Biochemist: The target is the putative 8-oxo-dGTP diphosphatase YtkD from Bacillota: MKVRFYKHIEDRLLKFAVIVATSGGKWVFCRHKDRNTLECPGGHRERREHILDTAKRELKEETGAIDFHIEPVCAYSVTGRNRVNQSGEETFGMLYFADIKSFRKKLKSEMAEVLLMDNLPVQSDQWTYPEIQPKLIQEVLYREYCD

The starting minibinder is: MEKMSKPEFAELLKNMTQEQLSDAAAAFREFPEQNGDGLGDDEDFEAFIYMLNVFKYIAKALKELRRRRR

Structural biologist: All structures and binding changes here are computational predictions, not observations.

Biochemist: What does Asn53His do in the binder's third helix?

Structural biologist: It is computed to be neutral, so the starting design remains the current lead. Like asparagine, histidine touches target Asn119 and hydrogen-bonds to the Leu120 backbone. Its added packing against Leu120 brings no evident benefit.

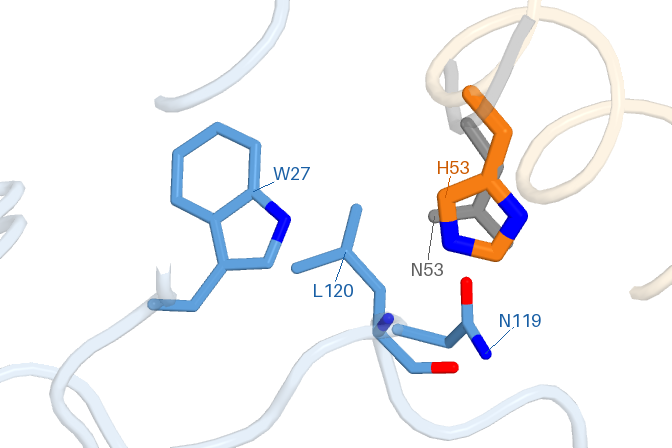
Asn53His beside target Asn119 and Leu120, with the old side chain gray, the new one orange and target residues blue. Dashes in these pictures mark polar contacts in a single prediction; the description keeps to bonds found in a majority of the models.

Biochemist: And Phe45Tyr with Lys56Arg, in the same helix?

Structural biologist: That variant is expected to be a weaker binder and is dropped. Tyrosine gains a hydrogen bond to the target's Pro130 backbone but loses Val122 and Pro134, while arginine keeps lysine's contacts. Lost nonpolar packing may be the cost, though neither mutation is isolated.

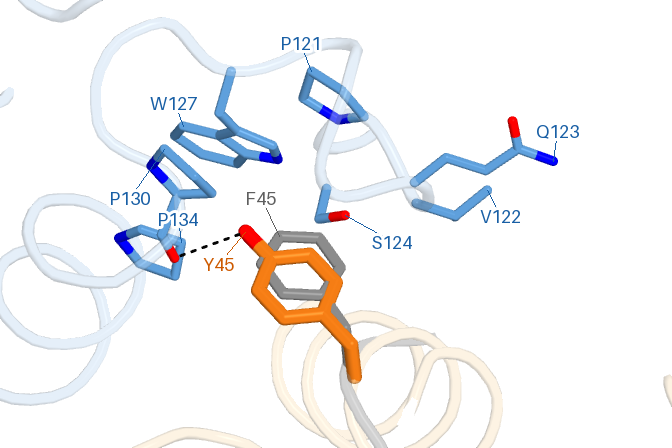
Phe45Tyr among target Val122, Trp127, Pro130 and Pro134.

Biochemist: What about Glu33Asn, in the second helix, with Lys56His?

Structural biologist: The pair is computed to be favorable and becomes the current lead. Histidine stays against target Trp27 and Leu141, exchanging a hydrogen bond to the Gly25 backbone for one to Trp27. Binder position 33 has no steady contact before or after, but the nearby Phe31 backbone gains a bond to target Gln138. Either mutation could be responsible.

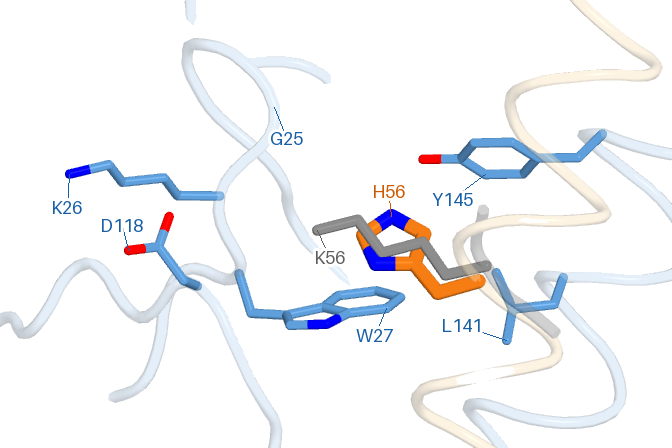
Lys56His near target Gly25, Trp27 and Leu141.

Biochemist: How do Leu52Lys and His56Phe fare in the third helix?

Structural biologist: By the model, this variant is less likely to bind, so neither stays. Phenylalanine touches more of the target but loses the Trp27 hydrogen bond. Lysine bonds to target Gln138 and Tyr142 while leaving Leu120 and Pro134. A charge may suit that nonpolar patch poorly, though the two effects are entangled.

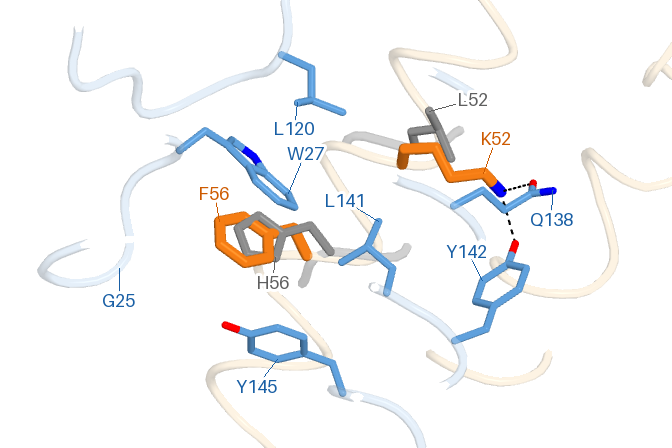
Leu52Lys and His56Phe with target Trp27, Leu120, Gln138 and Tyr142.

Biochemist: What happens with Arg29His in the second helix?

Structural biologist: A stronger binder is expected, and the mutation is kept. Arginine forms a salt bridge with target Glu139 but lies near the positive Arg143. Histidine hydrogen-bonds to Glu139 and still rests against Tyr142, so it plausibly relieves repulsion while preserving useful contacts.

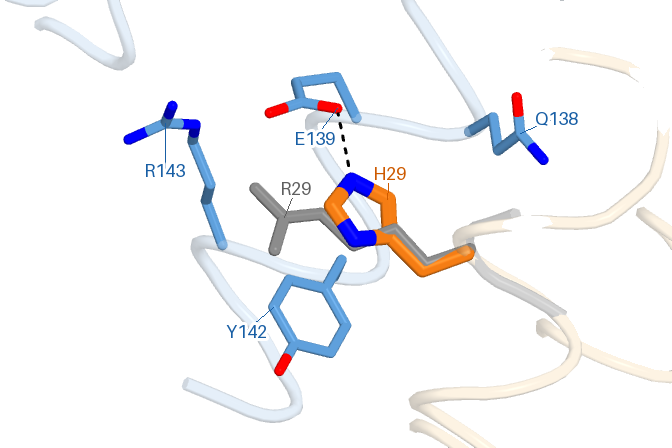
Arg29His beside target Glu139, Tyr142 and Arg143.

Biochemist: And Lys63Arg, toward the end of the third helix?

Structural biologist: It is about as likely to bind, by the model, and lysine stays. Both long, positive side chains lie against target Tyr145.

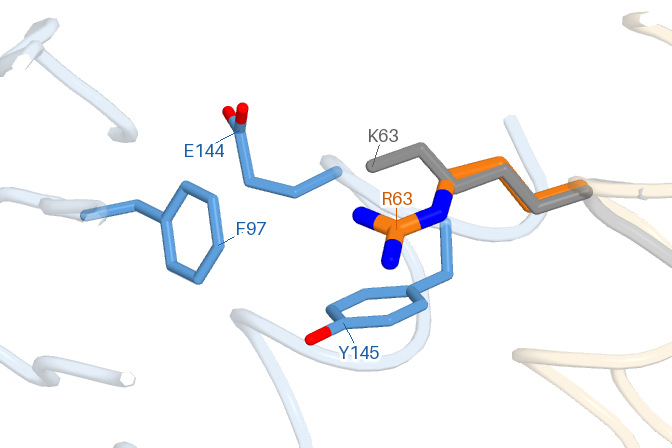
Lys63Arg next to target Tyr145.

Biochemist: What does His56Tyr do?

Structural biologist: The computed effect is neutral, so the current lead keeps histidine. Tyrosine retains target Trp27 and Leu141 and also reaches Tyr145, suggesting that the larger ring fits but offers no advantage.

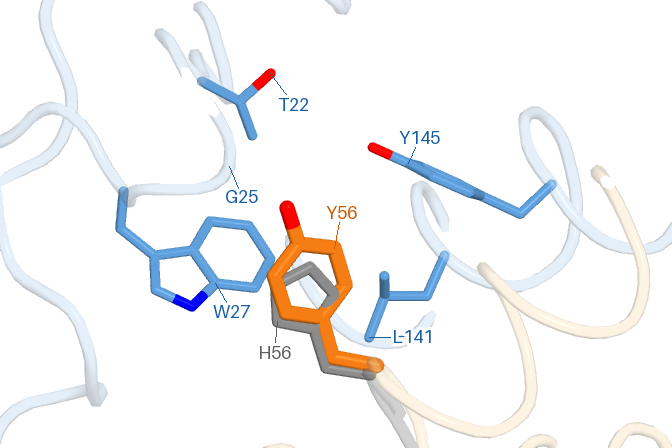
His56Tyr among target Trp27, Leu141 and Tyr145.

Biochemist: How about Pro32Leu in the second helix?

Structural biologist: This variant is more likely to bind, by the model, and becomes the current lead. Proline has no steady contact at this stage, whereas leucine meets target Gln138. Binder His29 and Asn33 gain hydrogen bonds to that glutamine as the Phe28 and Phe31 backbones lose theirs, and His29 loses its bond to target Glu139. Removing proline's constraint may let the helix settle better.

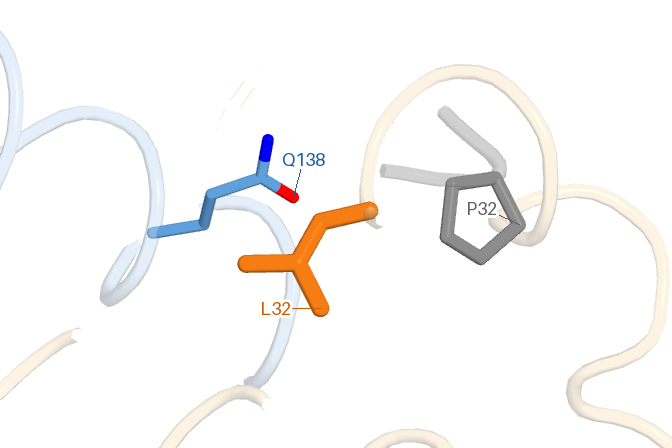
Pro32Leu beside target Gln138.

Biochemist: And Asn53Gln?

Structural biologist: Binding is expected to be similar, and asparagine stays. The longer amide touches target Leu120 but gives up the bond to its backbone and the Asn119 contact. Binder Lys6 gains a hydrogen bond to target Asn119, perhaps compensating.

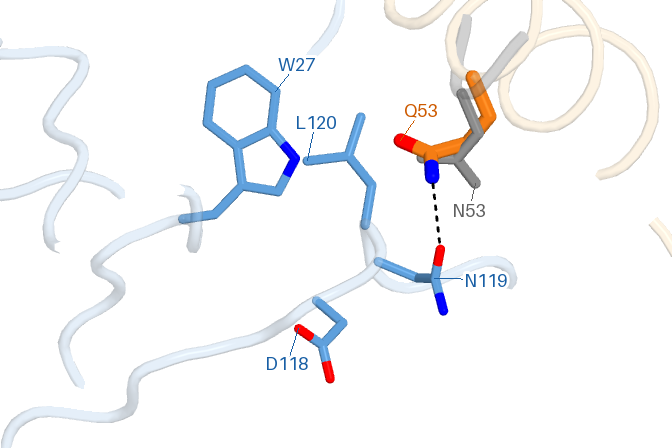
Asn53Gln near target Asn119 and Leu120.

Biochemist: What comes of Leu52Gln with Lys60Arg, both in the third helix?

Structural biologist: They are computed to be strongly unfavorable and are discarded. Either residue at binder position 60 touches target Tyr145. Glutamine replaces leucine's packing against target Pro134 with a bond to its backbone. Burying a polar amide may cost more than that bond repays, although arginine could contribute.

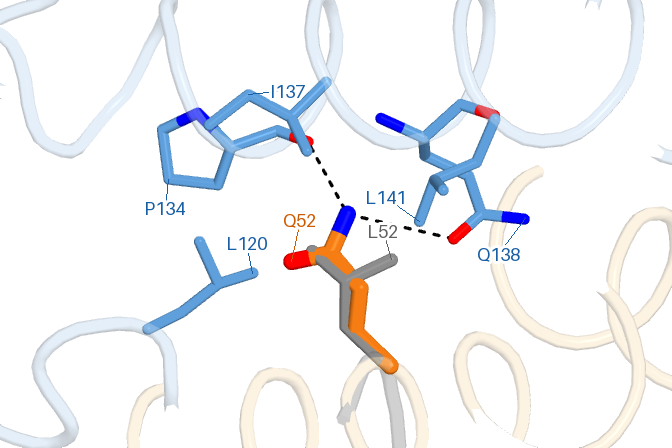
Leu52Gln among target Leu120, Pro134 and Gln138.

Biochemist: And Phe48Gln, a helical turn before binder Leu52?

Structural biologist: A weaker binder is expected, so phenylalanine stays. Its ring lies against target Pro134, which glutamine only grazes. That proline probably prefers a broad nonpolar partner.

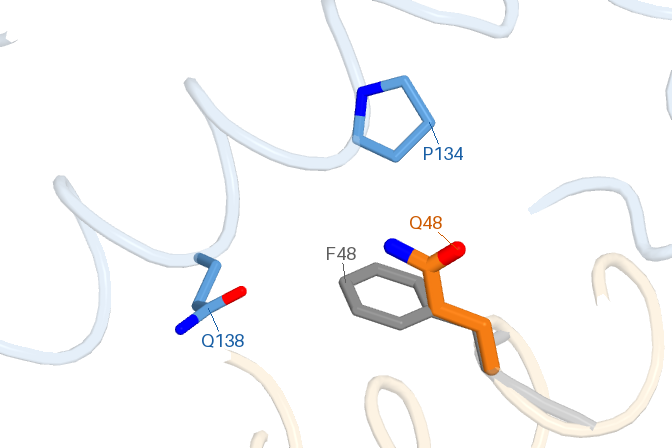
Phe48Gln near target Pro134 and Gln138.

Biochemist: What does Lys63Arg do on the current lead?

Structural biologist: Again it is computed to be neutral and is not kept. Arginine adds a hydrogen bond to target Tyr145, while binder Arg66 loses its bond to that residue's backbone, possibly an even trade.

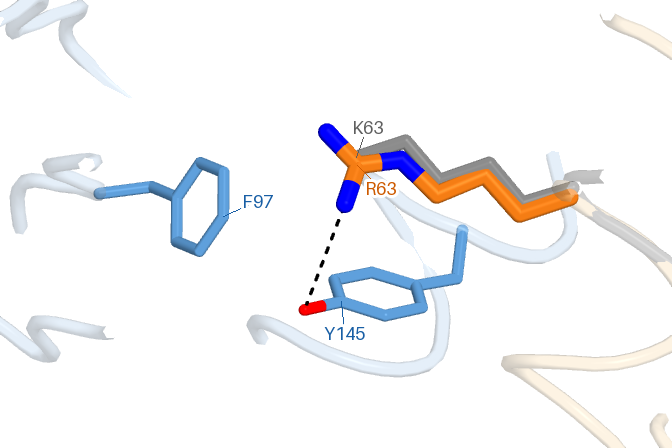
Lys63Arg with target Phe97 and Tyr145.

Biochemist: How about Gln18Glu, in the second helix, with Lys60Thr?

Structural biologist: Together they are computed to be favorable, and both carry forward. Binder position 18 has no steady contact either way, threonine only brushes target Tyr145 where lysine rested against it, and binder Arg66 loses hydrogen bonds to the target backbone. The contacts do not explain this gain.

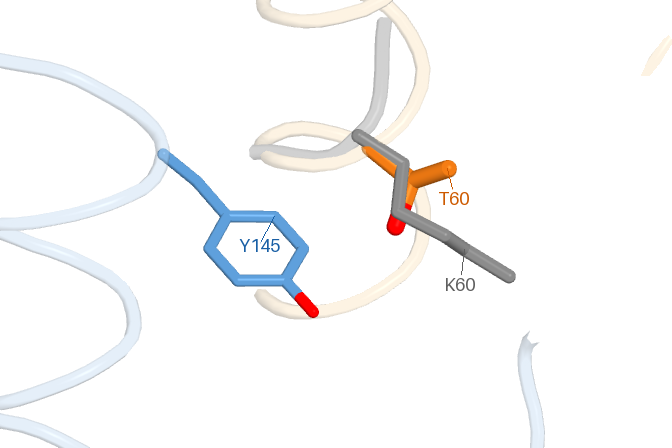
Lys60Thr beside target Tyr145.

Biochemist: What about Phe45Ile?

Structural biologist: By the model, it is about equally likely to bind, so phenylalanine remains. Isoleucine keeps only target Ser124 and Pro130 from the ring's broad footprint. New contacts from binder Asp42 and Glu46 around target Gln123 and Ser124 may make up the difference.

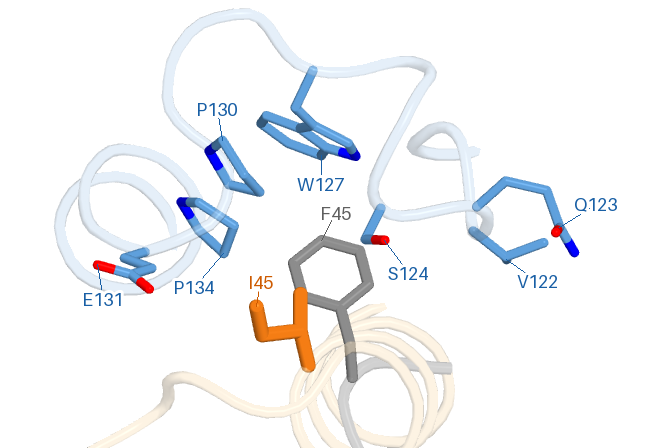
Phe45Ile among target Ser124, Trp127, Pro130 and Pro134.

Biochemist: And Gly36Ile in the loop, with Arg66Trp in the third helix?

Structural biologist: That variant is expected to be a much weaker binder and is dropped. Isoleucine touches target Lys135 but lacks glycine's backbone hydrogen bond to it. Tryptophan loses arginine's bond to the target's Cys146 backbone and finds no steady partner. Binder His29 also loses its bonds to target Gln138. The loop may need glycine's flexibility, but either mutation could be at fault.

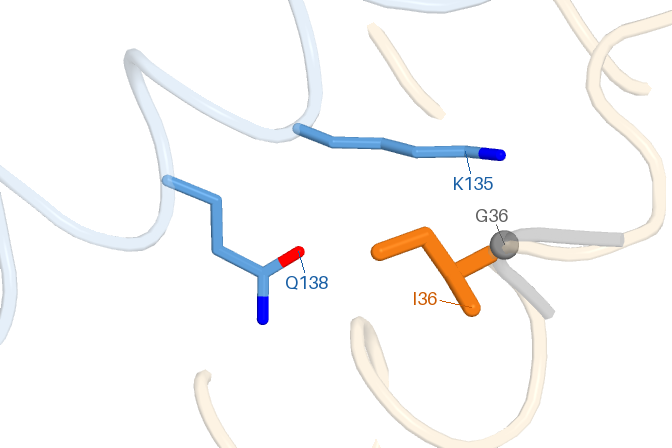
Gly36Ile near target Lys135 and Gln138.

Biochemist: What does Ala26Lys do in the second helix?

Structural biologist: No real change in binding is expected, and alanine stays. It has no steady target contact, and lysine merely skims target Tyr142, so the position seems peripheral.

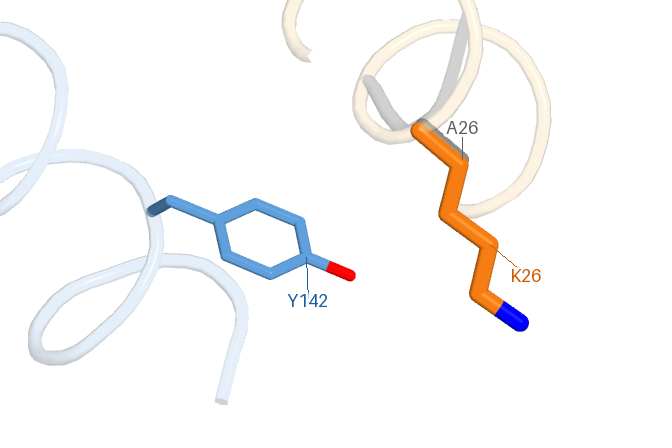
Ala26Lys beside target Tyr142.

Biochemist: How does Leu52Gln fare with its helix neighbor Phe55Met?

Structural biologist: The variant is far less likely to bind, by the model, and is set aside. Glutamine hydrogen-bonds to target Gln138 and the Pro134 backbone but loses packing against that proline. Methionine keeps target Leu141 and Tyr142 while losing Cys146. Every polar replacement of binder Leu52 accompanies a setback, which implicates that position without isolating it.

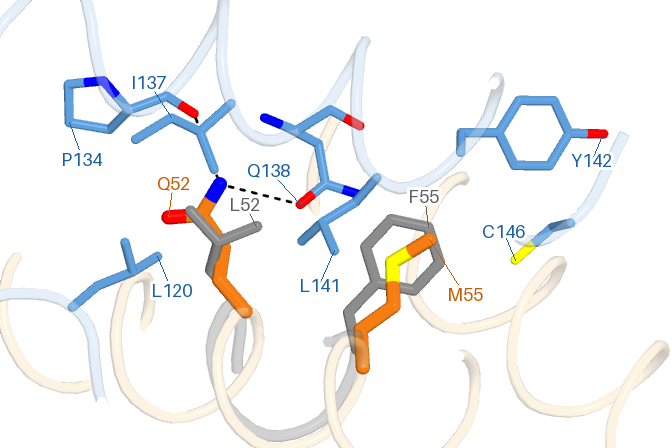
Leu52Gln and Phe55Met with target Pro134, Gln138, Tyr142 and Cys146.

Biochemist: And Ile49Met with Arg66Asn, along the third helix?

Structural biologist: The pair is computed to be neutral, leaving the current lead unchanged. Methionine covers the same target residues as isoleucine: Leu120, Val122, Trp127 and Pro134. Asparagine loses the bond to target Cys146 and scarcely reaches Asp147, suggesting that bond is dispensable.

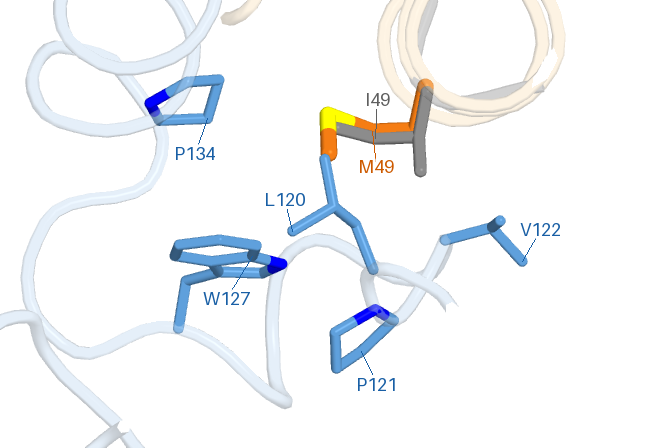
Ile49Met among target Leu120, Val122, Trp127 and Pro134.

Biochemist: Which design is best overall?

Structural biologist: The one carrying Gln18Glu, Arg29His, Pro32Leu, Glu33Asn, Lys56His and Lys60Thr. It is expected to be a much stronger binder than the start, and its interface is confidently predicted: MEKMSKPEFAELLKNMTEEQLSDAAAAFHEFLNQNGDGLGDDEDFEAFIYMLNVFHYIATALKELRRRRR

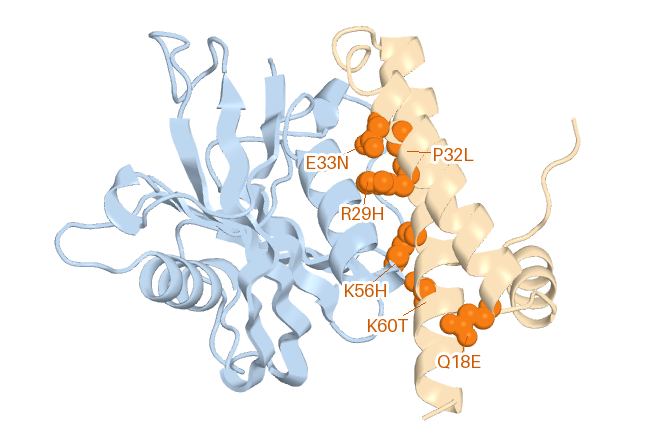
The final complex, with the target pale blue, the binder pale orange and the mutated side chains as orange spheres.

Biochemist: So what does this target want from a binder?

Structural biologist: The predictions favor a nonpolar face on the third helix. Binder Phe45, Phe48, Ile49 and Leu52 cover the target patch formed by Leu120, Val122, Trp127 and Pro134, while binder Phe55 meets target Leu141 and Tyr142. Isoleucine at 45 and methionine at 49 appear tolerated, and either histidine or tyrosine at 56 suits target Trp27.

Around target Gln138, they favor binder His29 and Leu32, each supported by a single mutation, with Asn33 supplying a hydrogen bond. They argue against arginine at binder position 29, near target Arg143, and glutamine at 48. Less certainly, since the evidence comes from paired mutations, they disfavor polar residues at 52, tyrosine at 45 and a bulky replacement for Gly36. An extra hydrogen bond seems a poor exchange for nonpolar packing against target Pro134.